Designing a minibinder for a Clostridium SprT-like protein

A phenylalanine on a strand of the target, a SprT-like domain-containing protein from Clostridium, lies against the third helix of an 87-residue minibinder. Around it are other hydrophobic side chains and loops rich in charged and polar residues. Every structure and binding outcome here is a computed prediction, with nothing measured.

Target sequence: MIKWEVKTERYILNARNLIKNEFLKLLENNKNSFIINSLDEKSIKLSDSFIEKLFYLYDDSFFRGQLGKFIGDKIKFSISKRMTSAGGKTIYSKTVQGFNYEIRISLPVLNNFYLTNSEKRVSGLVVLDPIEALMIIMEHEICHVIEFNNYGQSNCKAYRFKKISREIFNHKGIYHEIPSRKSLSKENKSINISVGDKVKFSYKDKTYEGLVFNITKRATVMVLDSKGQYKDKKGNRYGKWYVPLSNLRK

Starting binder sequence: SLYEEYSGQAEAFVNELMAGTSPADQARFMQLYQEFLELLREYLDEADPDASEEDLRLDIEVLFHRFKLAVMRFYFGMDINGNKIDQ

Modelled complex:
């Protein structure tokens, strides 16, 4: 059986910092580091081998090599371009020799990280970038692997999973709060405003007109202003306004 | 097709903004458009053949939003991360 100790918050935070630093070094050193397309400079180009390396960094820092010992020859890793709701998934199958495991990571969920500026959480923990999101997703999937190895079944909604994930990783939930295609599309549909639209709004009895630059909780609207900090490619200057979507008109 | 629909919308978006800009800036706008087309093609080529059109559209809309934001950042003198390049 894989065994764990209840970790202090200080231990967990320090271990995550070490794991993150080592993982970033691995990404840089392999010359297959970030392939950043110009549309999303912060997207991570992941391969199965980097997911595997992250798994073993966790094994070293949290499990003293037990994951490698008990399941190392029985586990594989994959990246899904089609998983859009869950950040990750643990799949297991019974064979004549025992169980085989697969940890599958959602690329779309990670790639959506920067679609908004709002705070993101995974398993109830604040995450600052897609690497931290990936790390916390991996922690959740490792808890599934532990339960499958030790008990033959796993359900992240059940008390046992929640106890394990809290004791090892101080998780405070089981879901992620990274923007989804559905949540973003649903907001845009209800308001019928999109990036690039010309819009109007009122402030202190004046009507302003501007170009929608981005949409998060509010629209960022670029309004002509000769003293503005932003210059377009045609030489015009703009001030940036943050306007609630309900206040915008086309 | 979805490819034709979104490629047309992306082209219209870029054309509206790049009109009257320098040839160098127009080349960059067209580069962003081509990168969007590559990502759209890659997505559709790898998409589940049984996926509903609605599900495909939701994924493409995320990509299209990222494309539009990248174009707007360039148009207003920002890098890909949204940091100002020009004063």
């Amino acid at each position: 059986m894989i065994k764990w100790e209840v970790k202090t918050e200080r231990y967990i935070l320090n271990a995550r910092n070490l794991i993150k630093n080592e993982f970033l070094k691995l990404l840089e050193n392999n010359k297959n580091s970030f392939i950043i397309n110009s549309l999303d400079e912060k997207s991570i180009k992941l391969s199965d081998s980097f997911i595997e390396k992250l798994f073993y960094l966790y094994d070293d820092s949290f499990f003293r090599g037990q994951l490698g010992k008990f399941i190392g020859d029985k586990i594989k890793f994959s990246i899904s371009k089609r998983m859009t709701s869950a950040g990750g998934k643990t799949i297991y199958s019974k064979t004549v020799q025992g169980f085989n495991y697969e940890i599958r990571i959602s690329l779309p969920v990670l790639n959506n990280f920067y679609l908004t500026n709002s705070e993101k959480r995974v398993s109830g923990l604040v995450v600052l970038d897609p690497i931290e999101a990936l790390m916390i997703i991996m922690e959740h999937e490792i808890c599934h692997v532990i339960e499958f190895n030790n008990y033959g079944q796993s359900n992240c909604k059940a008390y046992r999973f929640k106890k394990i994930s809290r004791e090892i990783f101080n998780h405070k939930g089981i879901y992620h709060e990274i923007p989804s295609r559905k949540s973003l599309s649903k907001e845009n549909k209800s308001i019928n405003i999109s990036v690039g639209d010309k819009v109007k709004f009122s402030y202190k009895d004046k009507t302003y007109e501007g170009l929608v630059f981005n949409i998060t909780k509010r629209a960022t609207v670029m309004v002509l202003d000769s003293k503005g900090q932003y210059k377009d490619k045609k030489g015009n200057r703009y001030g940036k306004w943050y306007v609630p979507l309900s206040n915008l008109r086309k | 097709s979805l490819y034709e629909e979104y490629s047309g919308q992306a082209e219209a978006f870029v054309n509206e903004l790049m009109a009257g800009t320098s040839p160098a800036d127009q080349a960059r706008f067209m580069q962003l458009y081509q990168e969007f087309l590559e990502l759209l093609r890659e997505y559709l080529d790898e998409a589940d053949p049984d996926a509903s059109e609605e599900d495909l559209r939701l994924d493409i809309e995320v990509l299209f939003h990222r494309f539009k934001l990248a174009v707007m950042r360039f148009y207003f003198g920002m890098d890909i991360n949204g940091n100002k390049i020009d004063q």

That phenylalanine is target F213. Each candidate adds binder mutations to the reference, the best design so far, initially the starting binder.

In the binder's third helix, L69 rests on target F213 and N214, and Y75 on target D232 and K233; loop residue I80 touches target S38 and L39. If L69A/Y75A/I80E were built, would it beat the reference? Probably not; it is predicted to fall short. The alanines give up side-chain contacts, and E80 sits near the like charge of target E41. Lost packing or repulsion could be responsible.

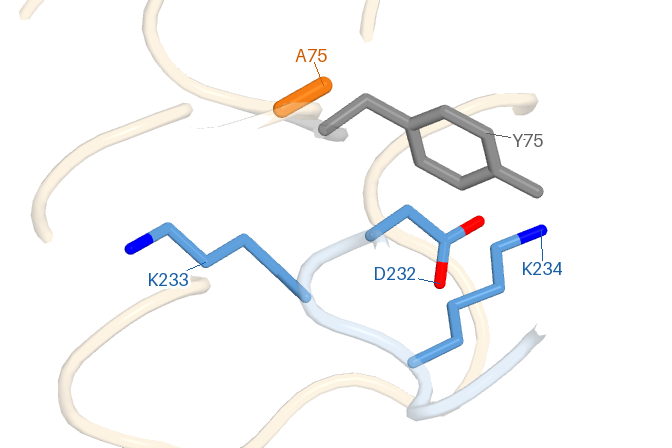
Y75A beside target D232, K233 and K234, with the old side chain gray, the new one orange and target residues blue. Dashes in these pictures mark polar contacts in a single prediction; the text counts only contacts that most of the models share.

Binder T21 lies against target K233 and K234, F36 grazes target L39, and L58 meets target R181 and K182. Is T21W/F36V/L58Y predicted to be beneficial, detrimental or neutral? Strongly detrimental. No reliable bound arrangement emerges, so contacts cannot explain the result. The larger rings might crowd the interface, or losing F36 might loosen the binder's fold.

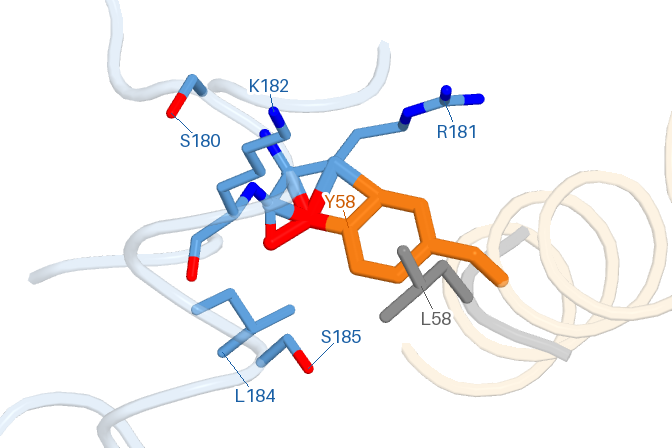
L58Y near target R181, K182 and L184.

Binder loop residue D48 touches target R82. Which is expected to bind more tightly, D48E or the reference? Neither; they look equivalent. The longer glutamate only brushes R82, and binder D55 loses its salt bridge to target R181, suggesting that neither contact is decisive.

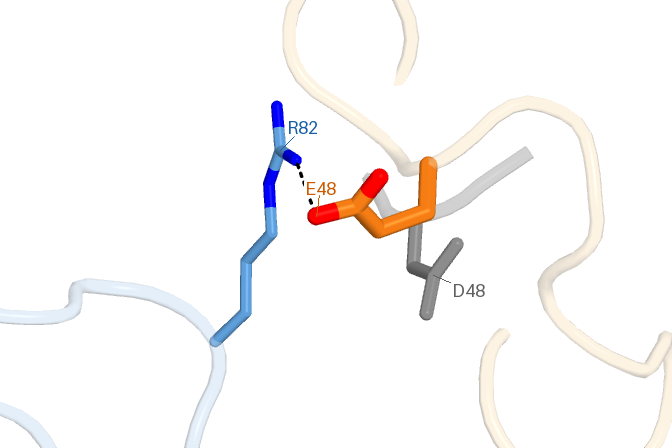
D48E beside target R82.

Binder D55 and D59 form salt bridges with target R181, M72 covers target V195, L211 and F213, and N81 has no stable partner. How would predicted binding shift with D55Y/D59Y/M72V/N81D? It would likely weaken. The binder repositions, neither tyrosine holds onto the target, and V72 misses L211. Removing both acids facing the arginine is a plausible cause, as is shortening the methionine.

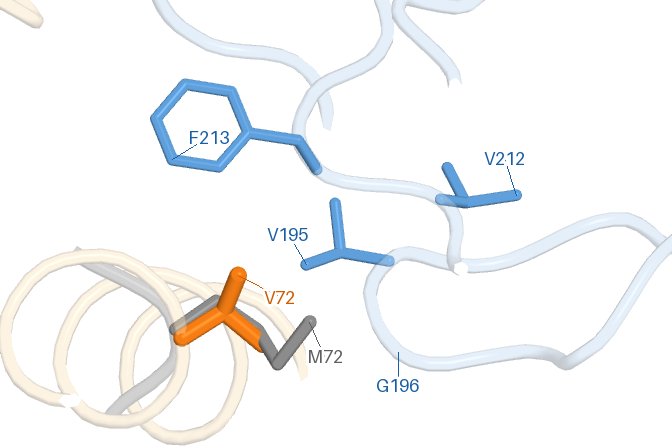
M72V near target V195, G196 and F213, with the old binder overlaid on the new pose.

Binder loop residue M78 rests on target F213 and Y230, while D48, Y75 and I80 make the contacts already described. What happens to modelled binding with D48E/Y75A/M78E/I80E? It probably deteriorates. E78 gains a salt bridge to target K240 but leaves Y230, A75 keeps only its backbone hydrogen bond, and E80 finds no partner. The new charge pair apparently cannot repay the lost packing.

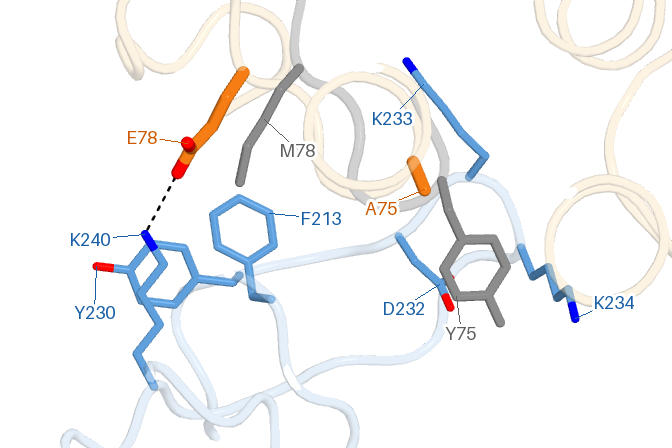
Y75A and M78E among target F213, Y230, D232, K233 and K240.

Binder H65, in the third helix, hydrogen-bonds to target N214. Would H65L, if made, outdo the reference? Most likely, yes, according to the prediction. Leucine trades that bond for contact with target V195, suggesting that a nonpolar side chain suits this spot better. H65L becomes the reference.

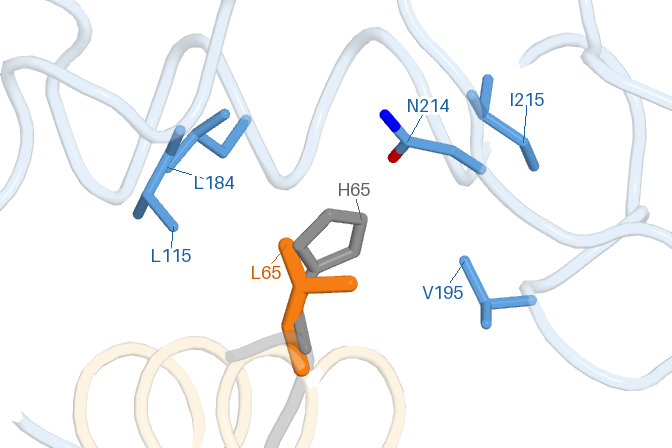
H65L near target L115, V195 and N214.

Binder E16 skims target K234, D59 pairs with target R181, and K68 lightly touches target S194 and V195. Which predicted label fits E16D/D59E/K68S: beneficial, detrimental or neutral? Detrimental. E59 keeps the salt bridge, D16 stays marginal and S68 touches V195, so the contacts offer no clear explanation.

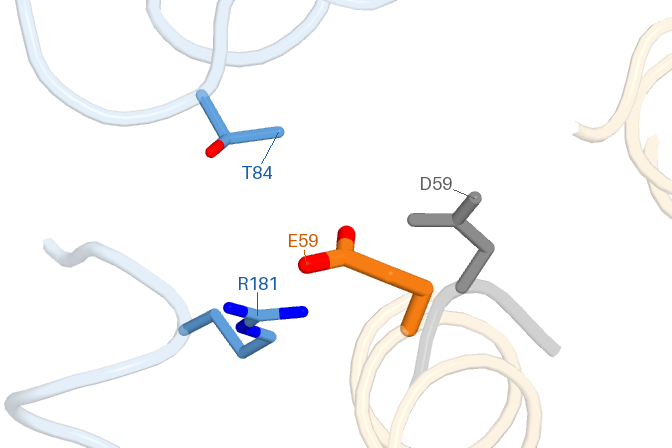
D59E beside target T84 and R181.

Binder V62, in the third helix, leans on target R181. Does V62D or the reference have the tighter predicted binding? The reference does. D62 touches the arginine without forming a salt bridge, and binder L58 loses its contact there. An acid left unpaired may not recover the cost of shedding water.

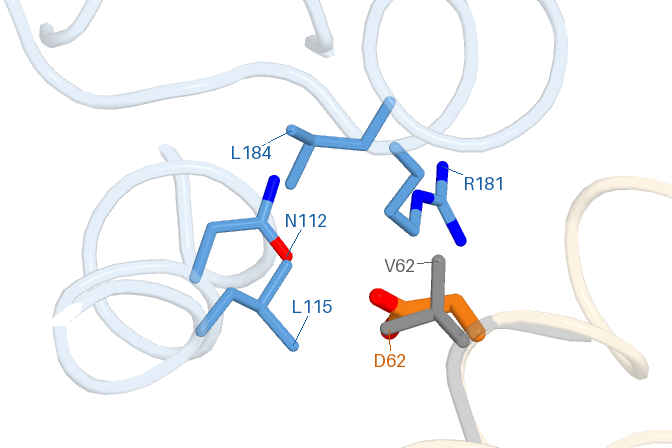
V62D among target L115, R181 and L184.

Binder E16 skims target K234, E35 touches target L39, R41 has no steady partner, and V62 meets target R181. How would binding be expected to change with E16F/E35R/R41E/V62D? It would probably strengthen. F16 reaches target K198 and L211, R35 hydrogen-bonds to target S43 and the S38 backbone, and binder E41 remains free. D62 now forms a salt bridge with R181, so its value may depend on its surroundings. No mutation can take sole credit, and all four enter the reference.

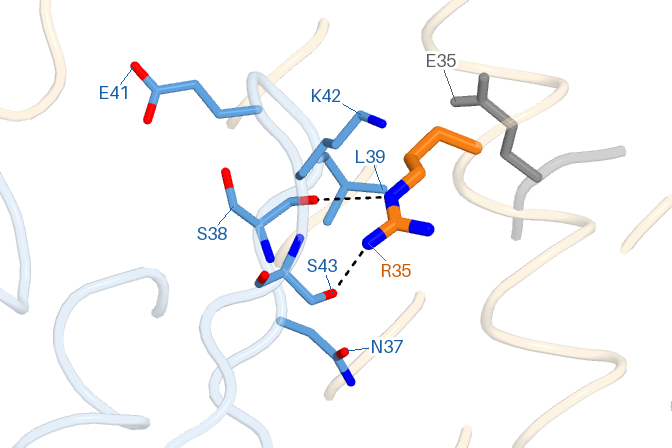
E35R beside target S38, L39 and S43.

In this reference, binder R73 bonds to target D40 and N117, M78 nestles among target F213, M222, Y230 and K240, and N81 hydrogen-bonds to the backbone of target E119, K120 and V127. What does R73S/M78R/N81I do to computed binding? It probably deteriorates sharply. The binder shifts, S73 keeps only faint contacts, R78 disengages and I81 merely touches N117. Polar anchoring and hydrophobic packing vanish together, which likely explains the size of the loss.

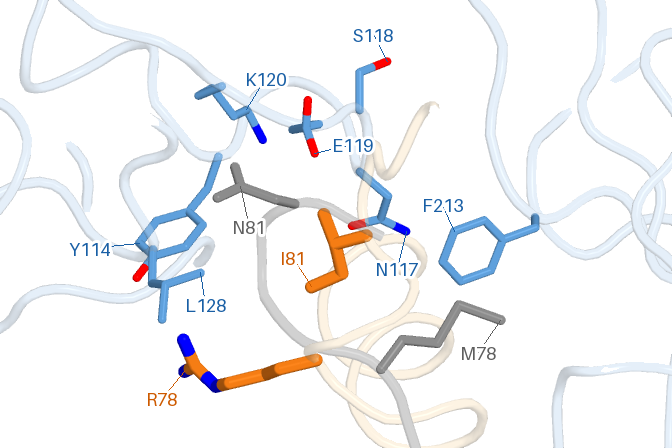
N81I and M78R near target N117, E119, K120 and F213.

Binder L39 meets target N37 and L39, D62 pairs with target R181, and Y75 lies along target D232, K233 and K234. Assuming L39A/D62V/Y75K were built, would it beat the reference? Probably not; it is predicted to fall far short. K75 gains a salt bridge to D232, but V62 cannot pair with R181, A39 loses contact, and binder R35 lets go. The second helix's weakened hold may matter most.

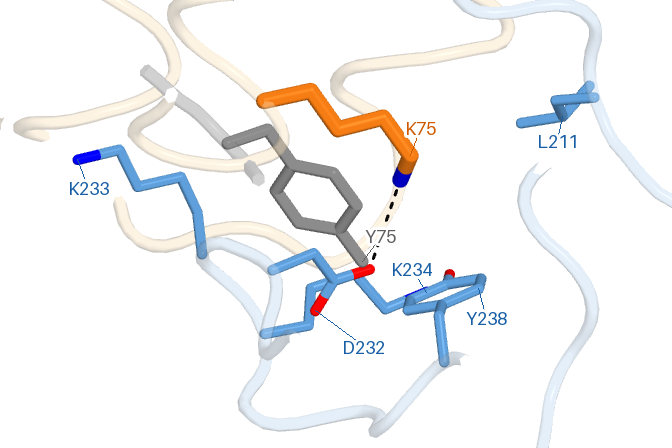
Y75K beside target D232, K233 and K234.

Binder R28 grazes target D40, R35 bonds to target S38 and S43, D62 pairs with target R181, and M72 covers target G196 and F213. Is the predicted effect of R28H/R35T/D62L/M72S beneficial, detrimental or neutral? Heavily detrimental. H28 stays marginal, T35 loses the hydrogen bonds, L62 swaps the salt bridge for packing, and S72 retains only F213. The damage is plausibly spread across several patches.

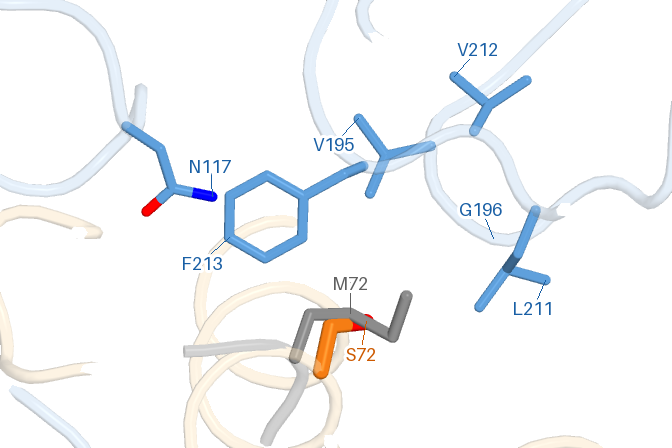
M72S near target V195, G196 and F213.

Binder L17 brushes target L211 and K234, L65 touches target V195, and A70 faces target L39. Which should bind more tightly in the model, L17I/L65I/A70R or the reference? Neither; they look about even. R70 adds a salt bridge to target D40, while I65 leaves V195 and I17 loses contact. Gains and losses may cancel.

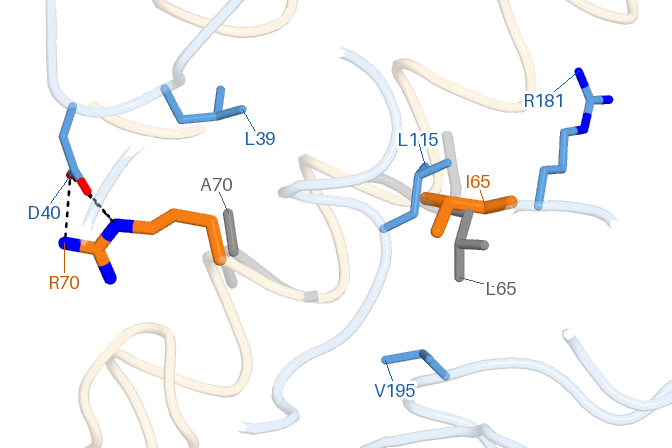
A70R and L65I near target L39, D40, L115 and V195.

Binder F13 rests on target G196, D25 on target K233, and F76 among target F213, M222, D232 and Y238. How would F13Y/D25A/F76Q shift predicted binding? It would likely weaken greatly. The model finds no trustworthy placement, leaving no contacts to inspect. Putting a polar glutamine in the largely hydrophobic pocket is a reasonable but untested explanation.

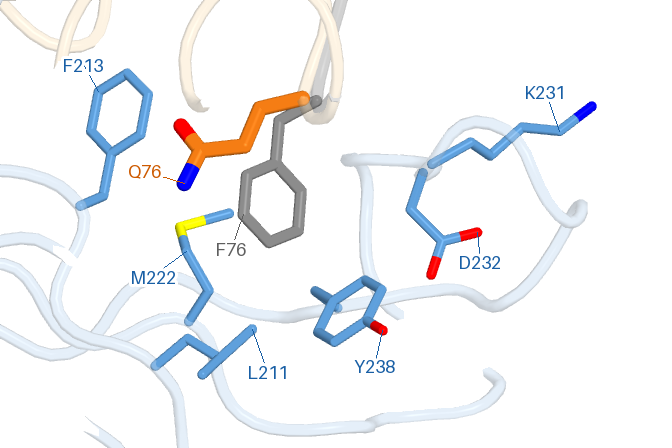
F76Q among target F213, M222 and Y238, with the variant overlaid on the earlier design's pose.

Binder F16 touches target K198 and L211, L65 meets target V195, R66 engages target N111, Y114 and L115, and G82 makes backbone hydrogen bonds to target N117 and K240. What happens to expected binding with F16Y/L65M/R66T/G82A? It probably drops steeply. M65 keeps V195, but Y16 leaves K198, T66 loses the hydrogen bond to N111, and A82 detaches. The binder's loop may need glycine's flexibility to fit.

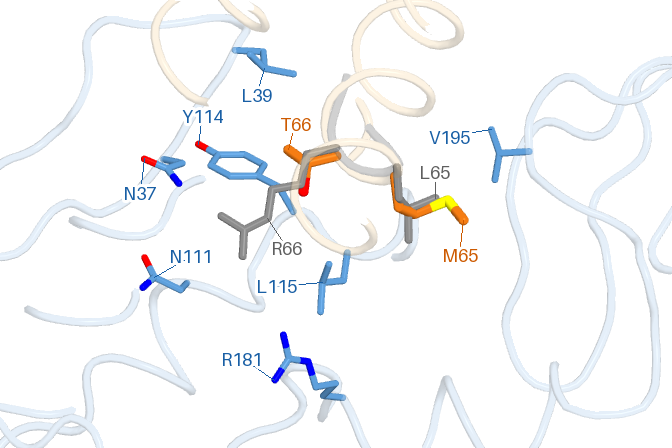
R66T and L65M near target N111, Y114, L115 and V195.

Binder D62 pairs with target R181, L69 lies against target L115, T116, N117 and V195, F76 fills its pocket, and terminal Q87 is free. Would D62P/L69Y/F76A/Q87E surpass the reference if built? Probably not; the prediction puts it far behind. Y69 adds a hydrogen bond to the target I215 backbone and E87 stays free, but P62 loses the salt bridge and A76 fills much less space. Proline may also distort the helix.

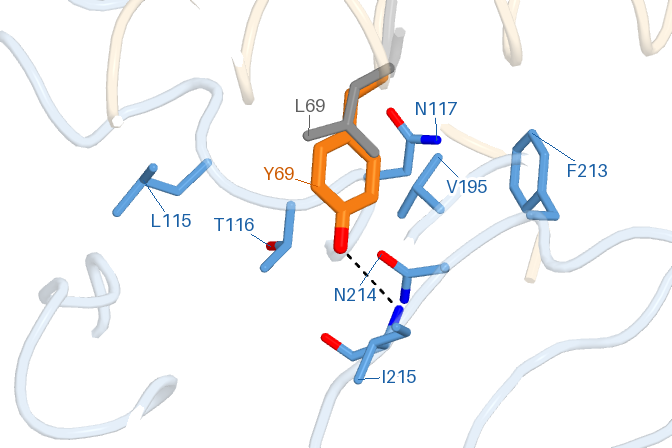
L69Y among target L115, N117, V195 and I215.

Binder K68 touches target V195 and hydrogen-bonds to its backbone. Would the model call K68H beneficial, detrimental or neutral? Neutral. Histidine keeps the contact without the hydrogen bond, which therefore seems dispensable.

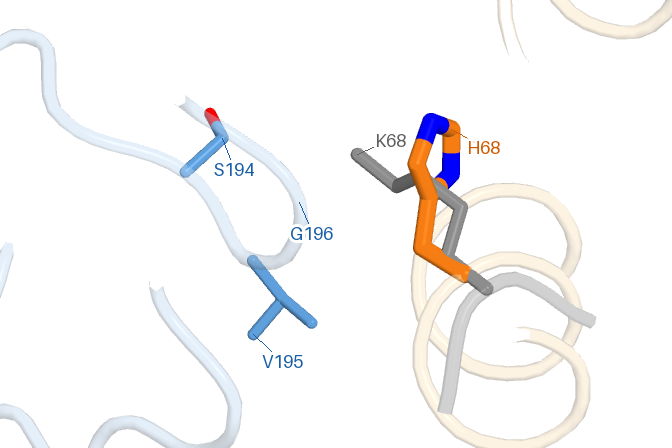
K68H beside target S194, V195 and G196.

Binder E42 grazes target I35, Y75 lies along target D232, K233 and K234, and I80 sits against target F113, Y114 and L128. Which has the tighter predicted binding, E42F/Y75E/I80V or the reference? The variant does. F42 settles onto I35, V80 preserves the hydrophobic contacts, and E75 keeps the backbone hydrogen bond to K233 despite the like charge of D232. Better packing by the second helix may outweigh that repulsion, though no mutation is isolated. All three are kept.

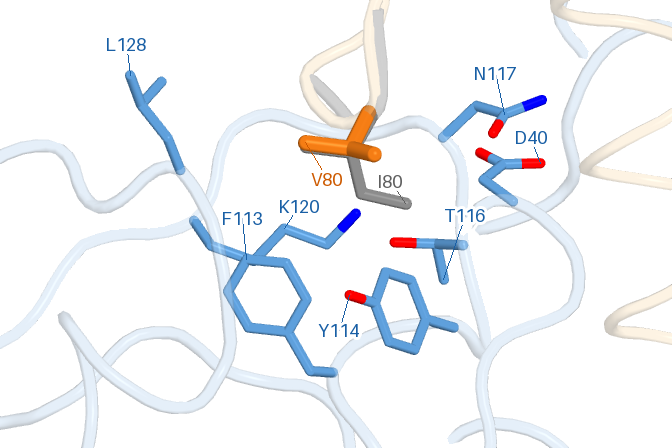
I80V among target F113, Y114 and L128.

That candidate is the best overall, predicted to bind far better than the start through a confidently modelled interface. It carries E16F/E35R/R41E/E42F/V62D/H65L/Y75E/I80V.

Final binder sequence: SLYEEYSGQAEAFVNFLMAGTSPADQARFMQLYQRFLELLEFYLDEADPDASEEDLRLDIEDLFLRFKLAVMRFEFGMDVNGNKIDQ

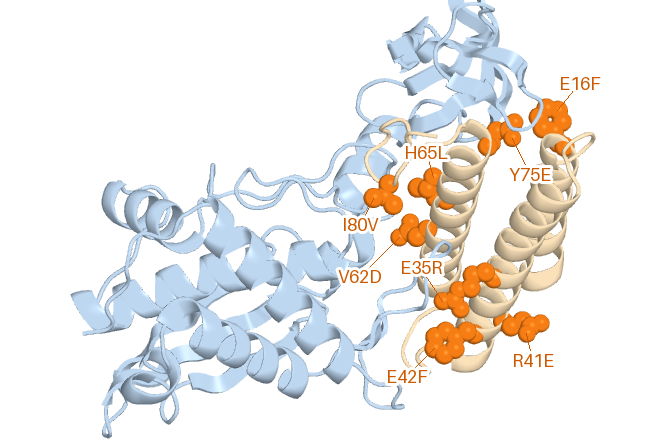
The final complex, with the target pale blue, the binder pale orange and side chains that differ from the start as orange spheres.

The predictions favor hydrophobic side chains along the binder's third helix and following loop: L65 and L69 at target V195, M72 and M78 at target F213, F76 at target M222 and Y238, and V80 at target F113, Y114 and L128. On the second helix, they favor binder L39 and F42 against target L39 and I35, respectively. Apart from L65, these preferences rest on combined mutations and modelled contacts.

The favored polar groups have definite partners: binder R35 with target S38 and S43, R66 with target N111, R73 with target D40 and N117, and D59 and D62 with target R181. Binder N81 and G82 fasten the loop through backbone hydrogen bonds. Binder position 75 can do without its ring, and positions 48 and 68 tolerate modest changes. The predictions argue against shrinking the central hydrophobic residues, putting charges at binder positions 78 or 80, placing an acid at 62 without its salt bridge, or sacrificing packing to gain a charge pair.